How does a nanobody grip a helical surface where oily leucines, isoleucines and valine lie among polar and charged side chains? Burying the oily groups is favorable, but polar groups covered along with them need partners to replace water. That is the problem posed by this site on the RteC protein from Prevotellaceae.

Target sequence: MSNKRDLKRTINYICSDLFAECIAASLYSGEPDQENVKALLASILNIHTNYICRISHPEPGVEKKLYFKNLIKNFNKDVSEVIDQINAMQ

Starting nanobody: QVQLQESGGGLVQAGGSLRLSCAASGRTSSIYAMGWFRQAPGKEREFVAAIGLVGRYTKYVDSVKGRFTISRDNSKNTVYLEMNSLKPEDTAVYYCGAARSILIDEDELRGSAYWGQGTQVTVSS

Folding the sequences together gives this model.
């Protein structure tokens, strides 16, 4: 049961959790680089906005199955990079 | 290292039910999807069901929709497959897999580095 509503809801939860984790990591790291923290928070917001939009407004003329398959792969890649940066804050 | 242990297989009559479990242990702190594959003799391993880390995002192969339910208990690092209305064609070794995918990607799950040993499910007519 993979429909747009469930996918959007899941992405909302993931991005909200990443945002909170980024803030928590910055607060507990001692001397965080504030420019890096701001950039990472902005990246999370951009990921959230971009992927919700792409789900809501699929590219016309692109096969739907392939479109969402690639969207999922790209989301997983973008979030994995964010998780790595959050972990690097210590 | 993540270790996966399947359980709950067995012999059951057609129309019956089984509940499979897959317990994850070791370094389970990574975010990842988990799922079930099955393999009948002489056939390729087939995707059955998967669940994302959040637990609300699930996928099923069409032949099991409405009969199988995948669920997850993150406090126990365990994924369950509730199999109802079992048919002889469901007979297979069921394998649990895990991937570092946040959203379910069947190809990444199939290529997972972490697999269990498998549990036999036999459905008699």
């Amino acid at each position: 049961m993979s429909n747009k509503r469930d996918l959007k809801r899941t992405i909302n939860y993931i991005c909200s959790d990443l945002f909170a984790e980024c803030i928590a990591a910055s607060l507990y790291s001692g001397e965080p680089d504030q420019e890096n923290v701001k950039a990472l928070l902005a990246s999370i917001l951009n990921i959230h906005t971009n992927y919700i939009c792409r789900i809501s407004h699929p590219e016309p003329g692109v096969e739907k199955k392939l479109y969402f398959k690639n969207l999922i792969k790209n989301f997983n890649k973008d979030v994995s990079e964010v998780i790595d940066q959050i972990n690097a804050m210590q | 290292q993540v270790q996966l242990q399947e359980s709950g297989g067995g012999l059951v009559q057609a129309g019956g039910s089984l509940r499979l479990s897959c317990a994850a242990s070791g370094r389970t702190s990574s975010i990842y999807a988990m799922g079930w594959f099955r393999q009948a003799p002489g056939k390729e391993r087939e995707f059955v069901a998967a669940i994302g880390l959040v637990g609300r995002y699930t996928k099923y192969v069409d032949s099991v929709k409405g009969r199988f339910t995948i669920s997850r208990d993150n406090s126990k690092n365990t994924v369950y497959l509730e199999m109802n209305s079992l048919k002889p064609e469901d007979t297979a070794v069921y394998y649990c897999g895990a991937a570092r995918s946040i959203l379910i990607d069947e190809d990444e799950l199939r290529g997972s580095a972490y697999w269990g040993q498998g549990t036999q499910v036999t459905v008699s007519s």

Structures and outcomes here are computed rather than measured, so read every effect on binding as a prediction. Numbering runs sequentially along each chain, not by an antibody scheme. Mutations are always in the binder, and each design is built on and compared with the running best.

Problem: What happens when Y57D replaces an aromatic ring in CDR2 with a short acid?

Solution: Predicted affinity is higher, and this becomes the running best. The tyrosine rested against target T10, whereas aspartate only grazes it. Losing that contact does not explain the gain.

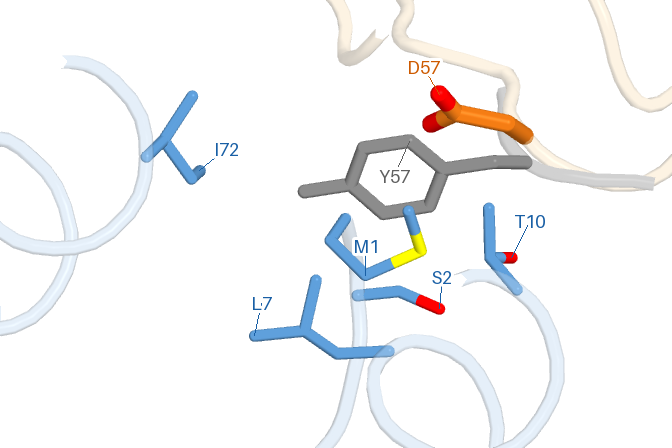
Y57D near target L7, T10 and I72, with the old side chain gray, the new one orange and target residues blue. These views use one predicted model apiece and draw its polar contacts as dashes; some don't hold up in repeat predictions, and the text doesn't count them.

Problem: Is there room in CDR2 for the ring that G55F adds?

Solution: The design is predicted to bind far worse. Glycine made no lasting contact, and with phenylalanine the complex cannot be modeled reliably. The ring may crowd this arrangement of the loops.

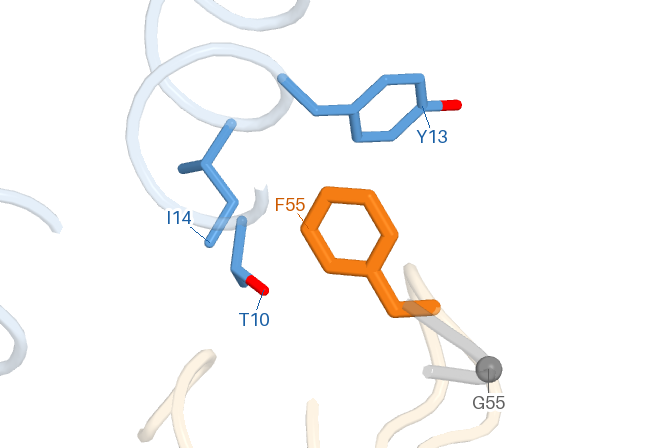
G55F with target T10, Y13 and I14.

Problem: Can methionine stand in for leucine in CDR3, as in L103M?

Solution: Predicted affinity is much lower, and the binder finds no dependable placement. Leucine nestles among target L7, T10, I11, I72 and F75 while its backbone hydrogen-bonds to target N76. Methionine is also oily, so leucine's branched shape probably matters.

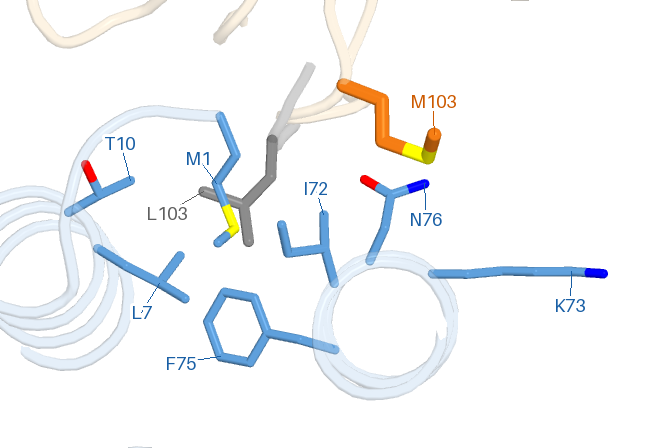
L103M with target L7, T10, I72, F75 and N76.

Problem: What about combining Y32N in CDR1 with L103F in CDR3?

Solution: Binding is predicted to be far worse, with the docking left uncertain. The pair alters both the tyrosine lying against target I83 and the leucine in the oily cluster, so this design cannot assign blame.

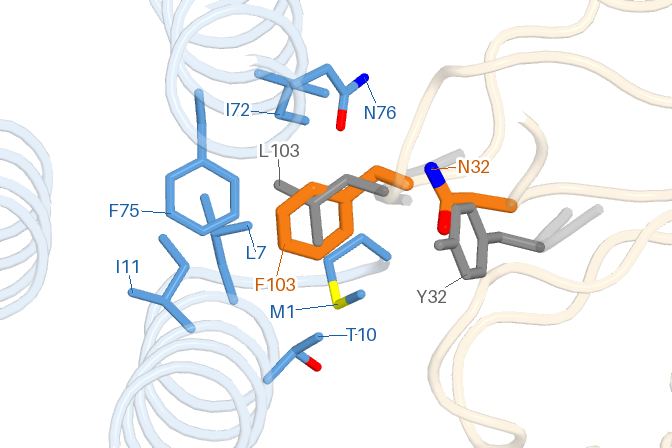
Y32N and L103F, shown with target L7, I11, I72 and F75.

Problem: How does R100Y fare, exchanging a CDR3 charge for an aromatic ring?

Solution: It is predicted to bind much worse, and no convincing complex emerges. Arginine merely brushed target S80, too little contact to explain the loss.

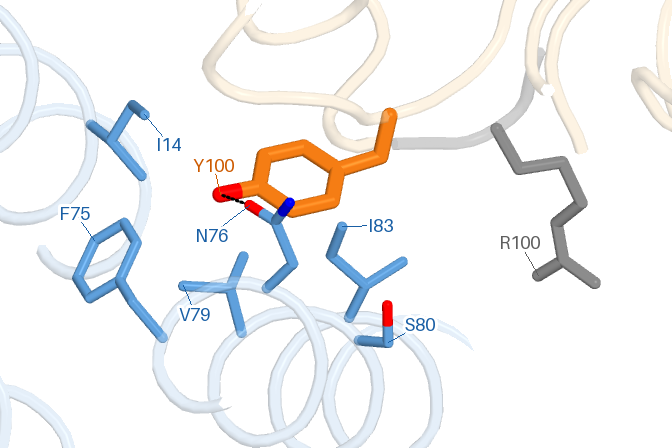
R100Y with target V79, S80 and I83.

Problem: Does L103N, polar but similar in size, suit leucine's place?

Solution: Predicted affinity is far lower, without a trustworthy binding geometry. An amide would plausibly find few hydrogen-bond partners around target L7, I11 and F75.

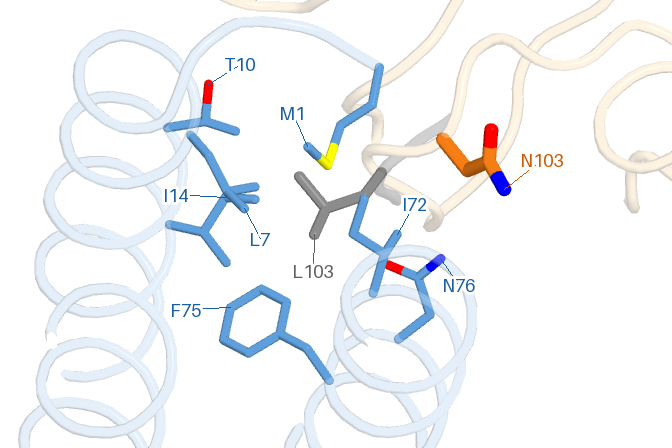
L103N with target L7, T10, I72 and F75.

Problem: What follows when D57N removes a negative charge from CDR2?

Solution: Predicted affinity is about the same, and D57 stays. Asparagine sits more closely against target T10, binder V54 trades target T10 for I14, and binder R56 no longer lies near the like-charged target R9. The acid itself seems dispensable.

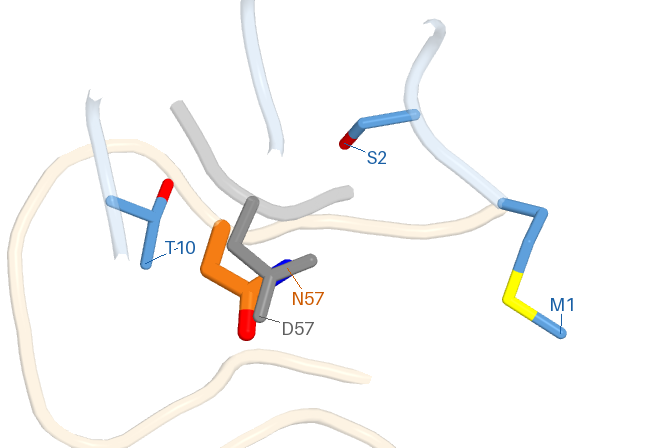
D57N with target M1, S2 and T10.

Problem: What does a polar ring do in CDR2 when introduced by V54H?

Solution: The design is predicted to bind better and becomes the running best. Valine touched target T10 and Y13; histidine keeps Y13 and hydrogen-bonds to target D17, an interaction valine's side chain cannot offer. Binder R56 also gains packing and a hydrogen bond with target Y13, and binder I102 reaches target F75.

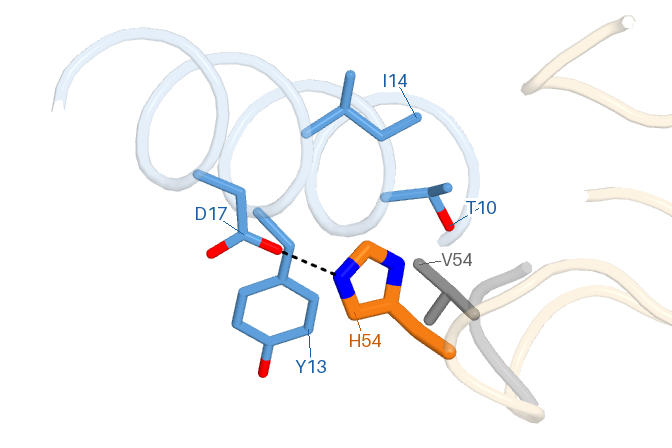
V54H with target T10, Y13, I14 and D17.

Problem: How does L103F behave without a second mutation?

Solution: Predicted affinity is much lower, and the pose becomes unreliable. Leucine's cluster, now including target I14, may not fit a broad, flat ring. This mutation could have accounted for the earlier paired loss, leaving the effect of Y32N unknown.

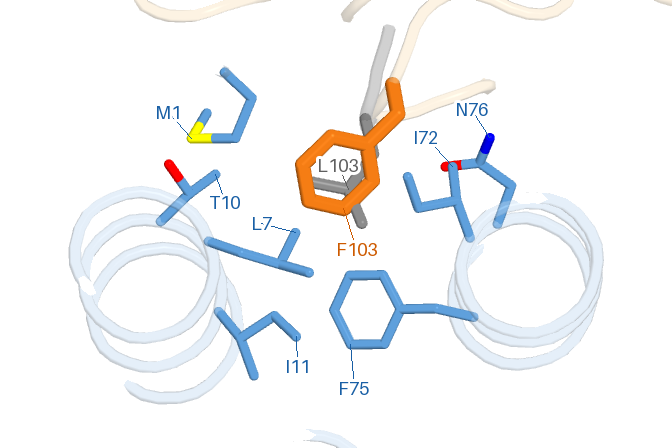
L103F with target L7, I11, I72 and F75.

Problem: Does trimming one carbon from CDR3 with I102V matter?

Solution: Predicted binding is essentially unchanged, so the running best keeps isoleucine. Both residues contact target I14, F75 and V79 and make a backbone hydrogen bond to target N76. The extra carbon appears unnecessary.

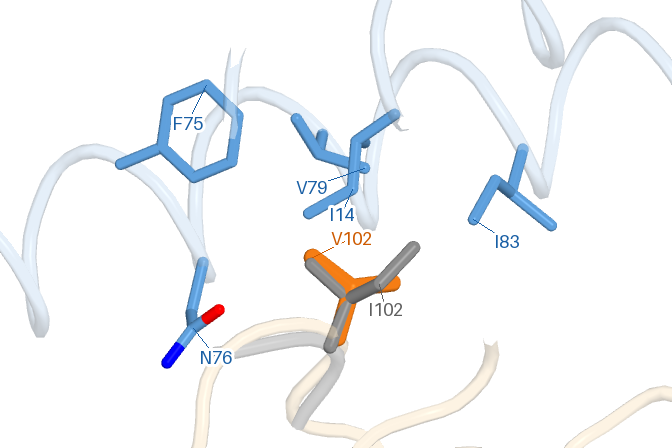
I102V with target I14, F75, N76 and V79.

Problem: What if CDR2 takes H54D and R56N together?

Solution: The pair is predicted to bind far worse, and the binder shifts. Aspartate still touches target Y13 but loses the hydrogen bond to target D17, a fellow acid that may repel it. Asparagine gives up arginine's hold on target Y13. Either mutation could be responsible.

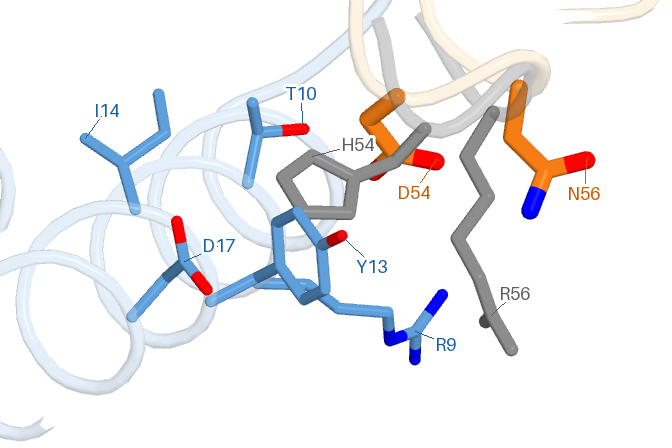
H54D and R56N with target R9, Y13 and D17.

Problem: What comes of pairing G55F with I102V?

Solution: Predicted affinity is higher, and both enter the running best. The binder repositions, laying phenylalanine against target I14, D17 and L18, where glycine offered no steady contact. Valine keeps target I14, V79 and N76, exchanging F75 for S80 and I83. Binder Y32 meets target S80 and hydrogen-bonds to D84, and binder H54 bonds to target E21. Meanwhile, binder R56 releases target Y13, and binder L103 leaves target I11.

Since I102V alone was neutral, the ring appears to supply the gain in this setting. Its earlier poor showing came with V54 and I102, so H54, V102 or both may be needed to accommodate it.

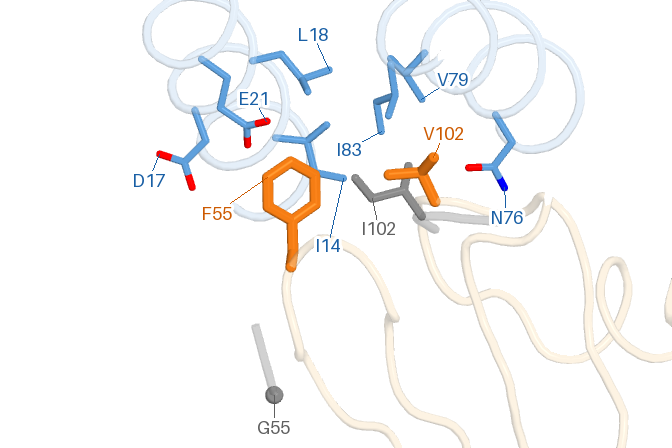
G55F and I102V with target I14, D17, L18, V79 and I83.

Problem: What happens when V102G removes that CDR3 side chain altogether?

Solution: Predicted affinity is far lower. The backbone bond to target N76 survives, but packing against target I14, V79, S80 and I83 disappears. The binder slides, and its Y32 and H54 lose their bonds to target D84 and E21. New contacts, including one from binder Y32 to target D17, apparently cannot compensate.

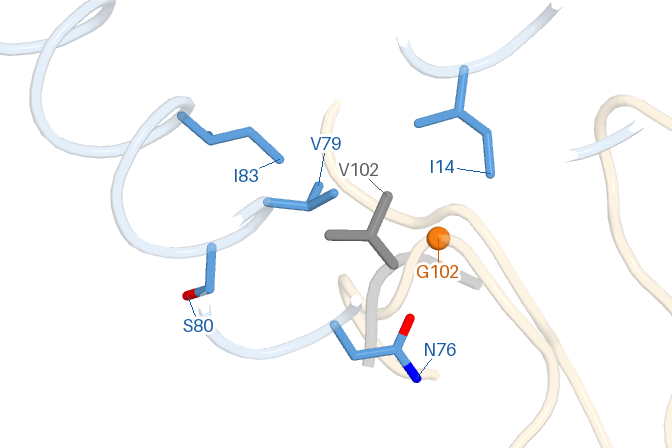
V102G with target I14, N76, V79, S80 and I83.

Problem: How does S101V fare, replacing a CDR3 serine with a branched, oily residue?

Solution: It is predicted to bind better and joins the running best. Serine skimmed target N76, and valine only skims N76 and S80. Binder R100 even loses a hydrogen bond to target S80, and binder E108 its packing on target N76. The contacts leave the gain unexplained, though valine might stiffen the loop.

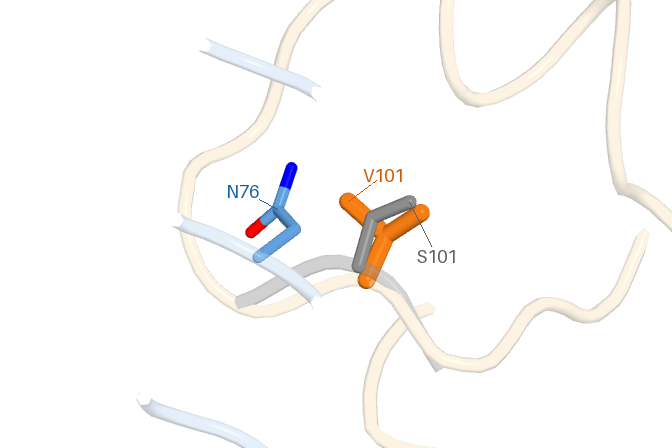
S101V beside target N76.

Problem: What does reversing a CDR3 charge with E108R do?

Solution: Binding is predicted to be much worse. Glutamate lay against target K73 and hydrogen-bonded to N76. Arginine instead forms a salt bridge with target D84 in a shifted pose, where binder Y32 and R100 lose target S80 and binder V102 loses target I14. The new ion pair seems a poor trade for that packing.

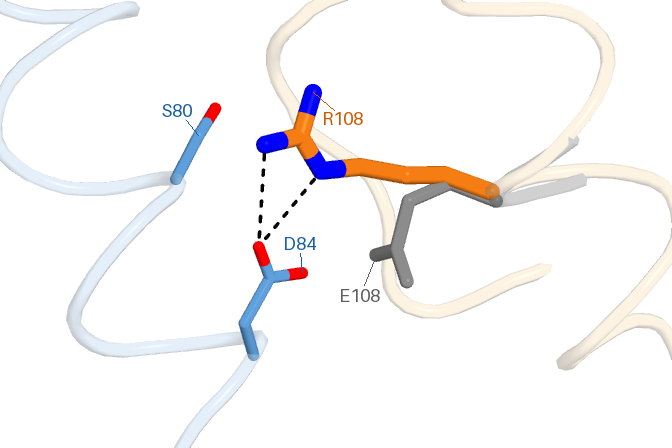
E108R with target S80 and D84, the old binder laid onto the new pose.

Problem: Can CDR3 do without the side chain that I104G removes?

Solution: Predicted affinity is far lower, and the model settles on no credible complex. Isoleucine had no persistent target contact, so the interface does not explain this. It may brace the loop that presents binder V102 and L103.

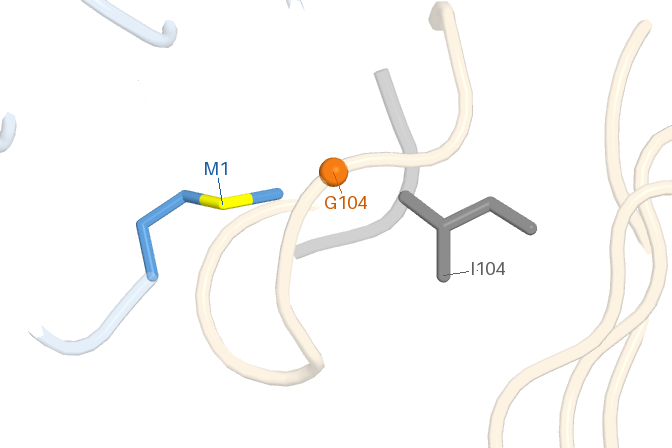
I104G with target M1, the variant laid onto the earlier design's pose.

The best design overall carries V54H, G55F, Y57D, S101V and I102V. It is predicted to bind far better than the start, with a confidently modeled interface.

Final nanobody: QVQLQESGGGLVQAGGSLRLSCAASGRTSSIYAMGWFRQAPGKEREFVAAIGLHFRDTKYVDSVKGRFTISRDNSKNTVYLEMNSLKPEDTAVYYCGAARVVLIDEDELRGSAYWGQGTQVTVSS

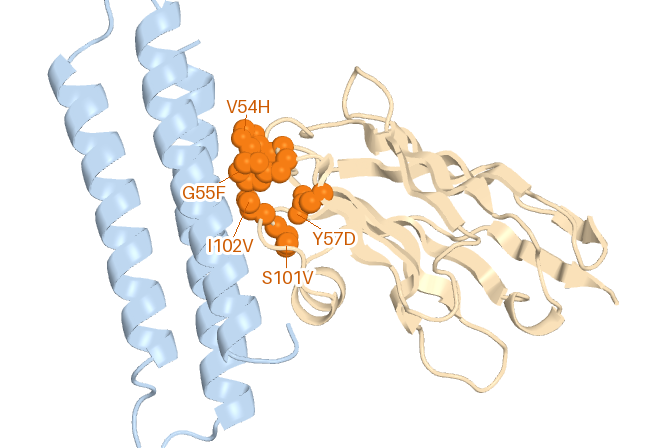
The final complex, with the target pale blue, the binder pale orange and side chains that differ from the start as orange spheres.

What does this target want? The predictions favor an oily core from CDR3: leucine at binder position 103 against target L7, T10, I14 and F75, and a branched side chain at 102 against target I14, V79, S80 and I83. Both backbones hydrogen-bond to target N76. Alongside H54 and V102, phenylalanine at binder position 55 extends the packing to target L18.

Polar partners surround this core. Binder H54 bonds to target E21, binder Y32 and R100 engage target D84, and binder E108 meets target K73 and N76. The predictions also favor aspartate or asparagine at 57, valine at 101 and isoleucine at 104, despite their limited contact.

They argue against methionine, phenylalanine or asparagine at 103, glycine at 102 or 104, tyrosine at 100, arginine at 108, and H54D combined with R56N. Bulk at 55 is favored only with suitable residues elsewhere in the binder.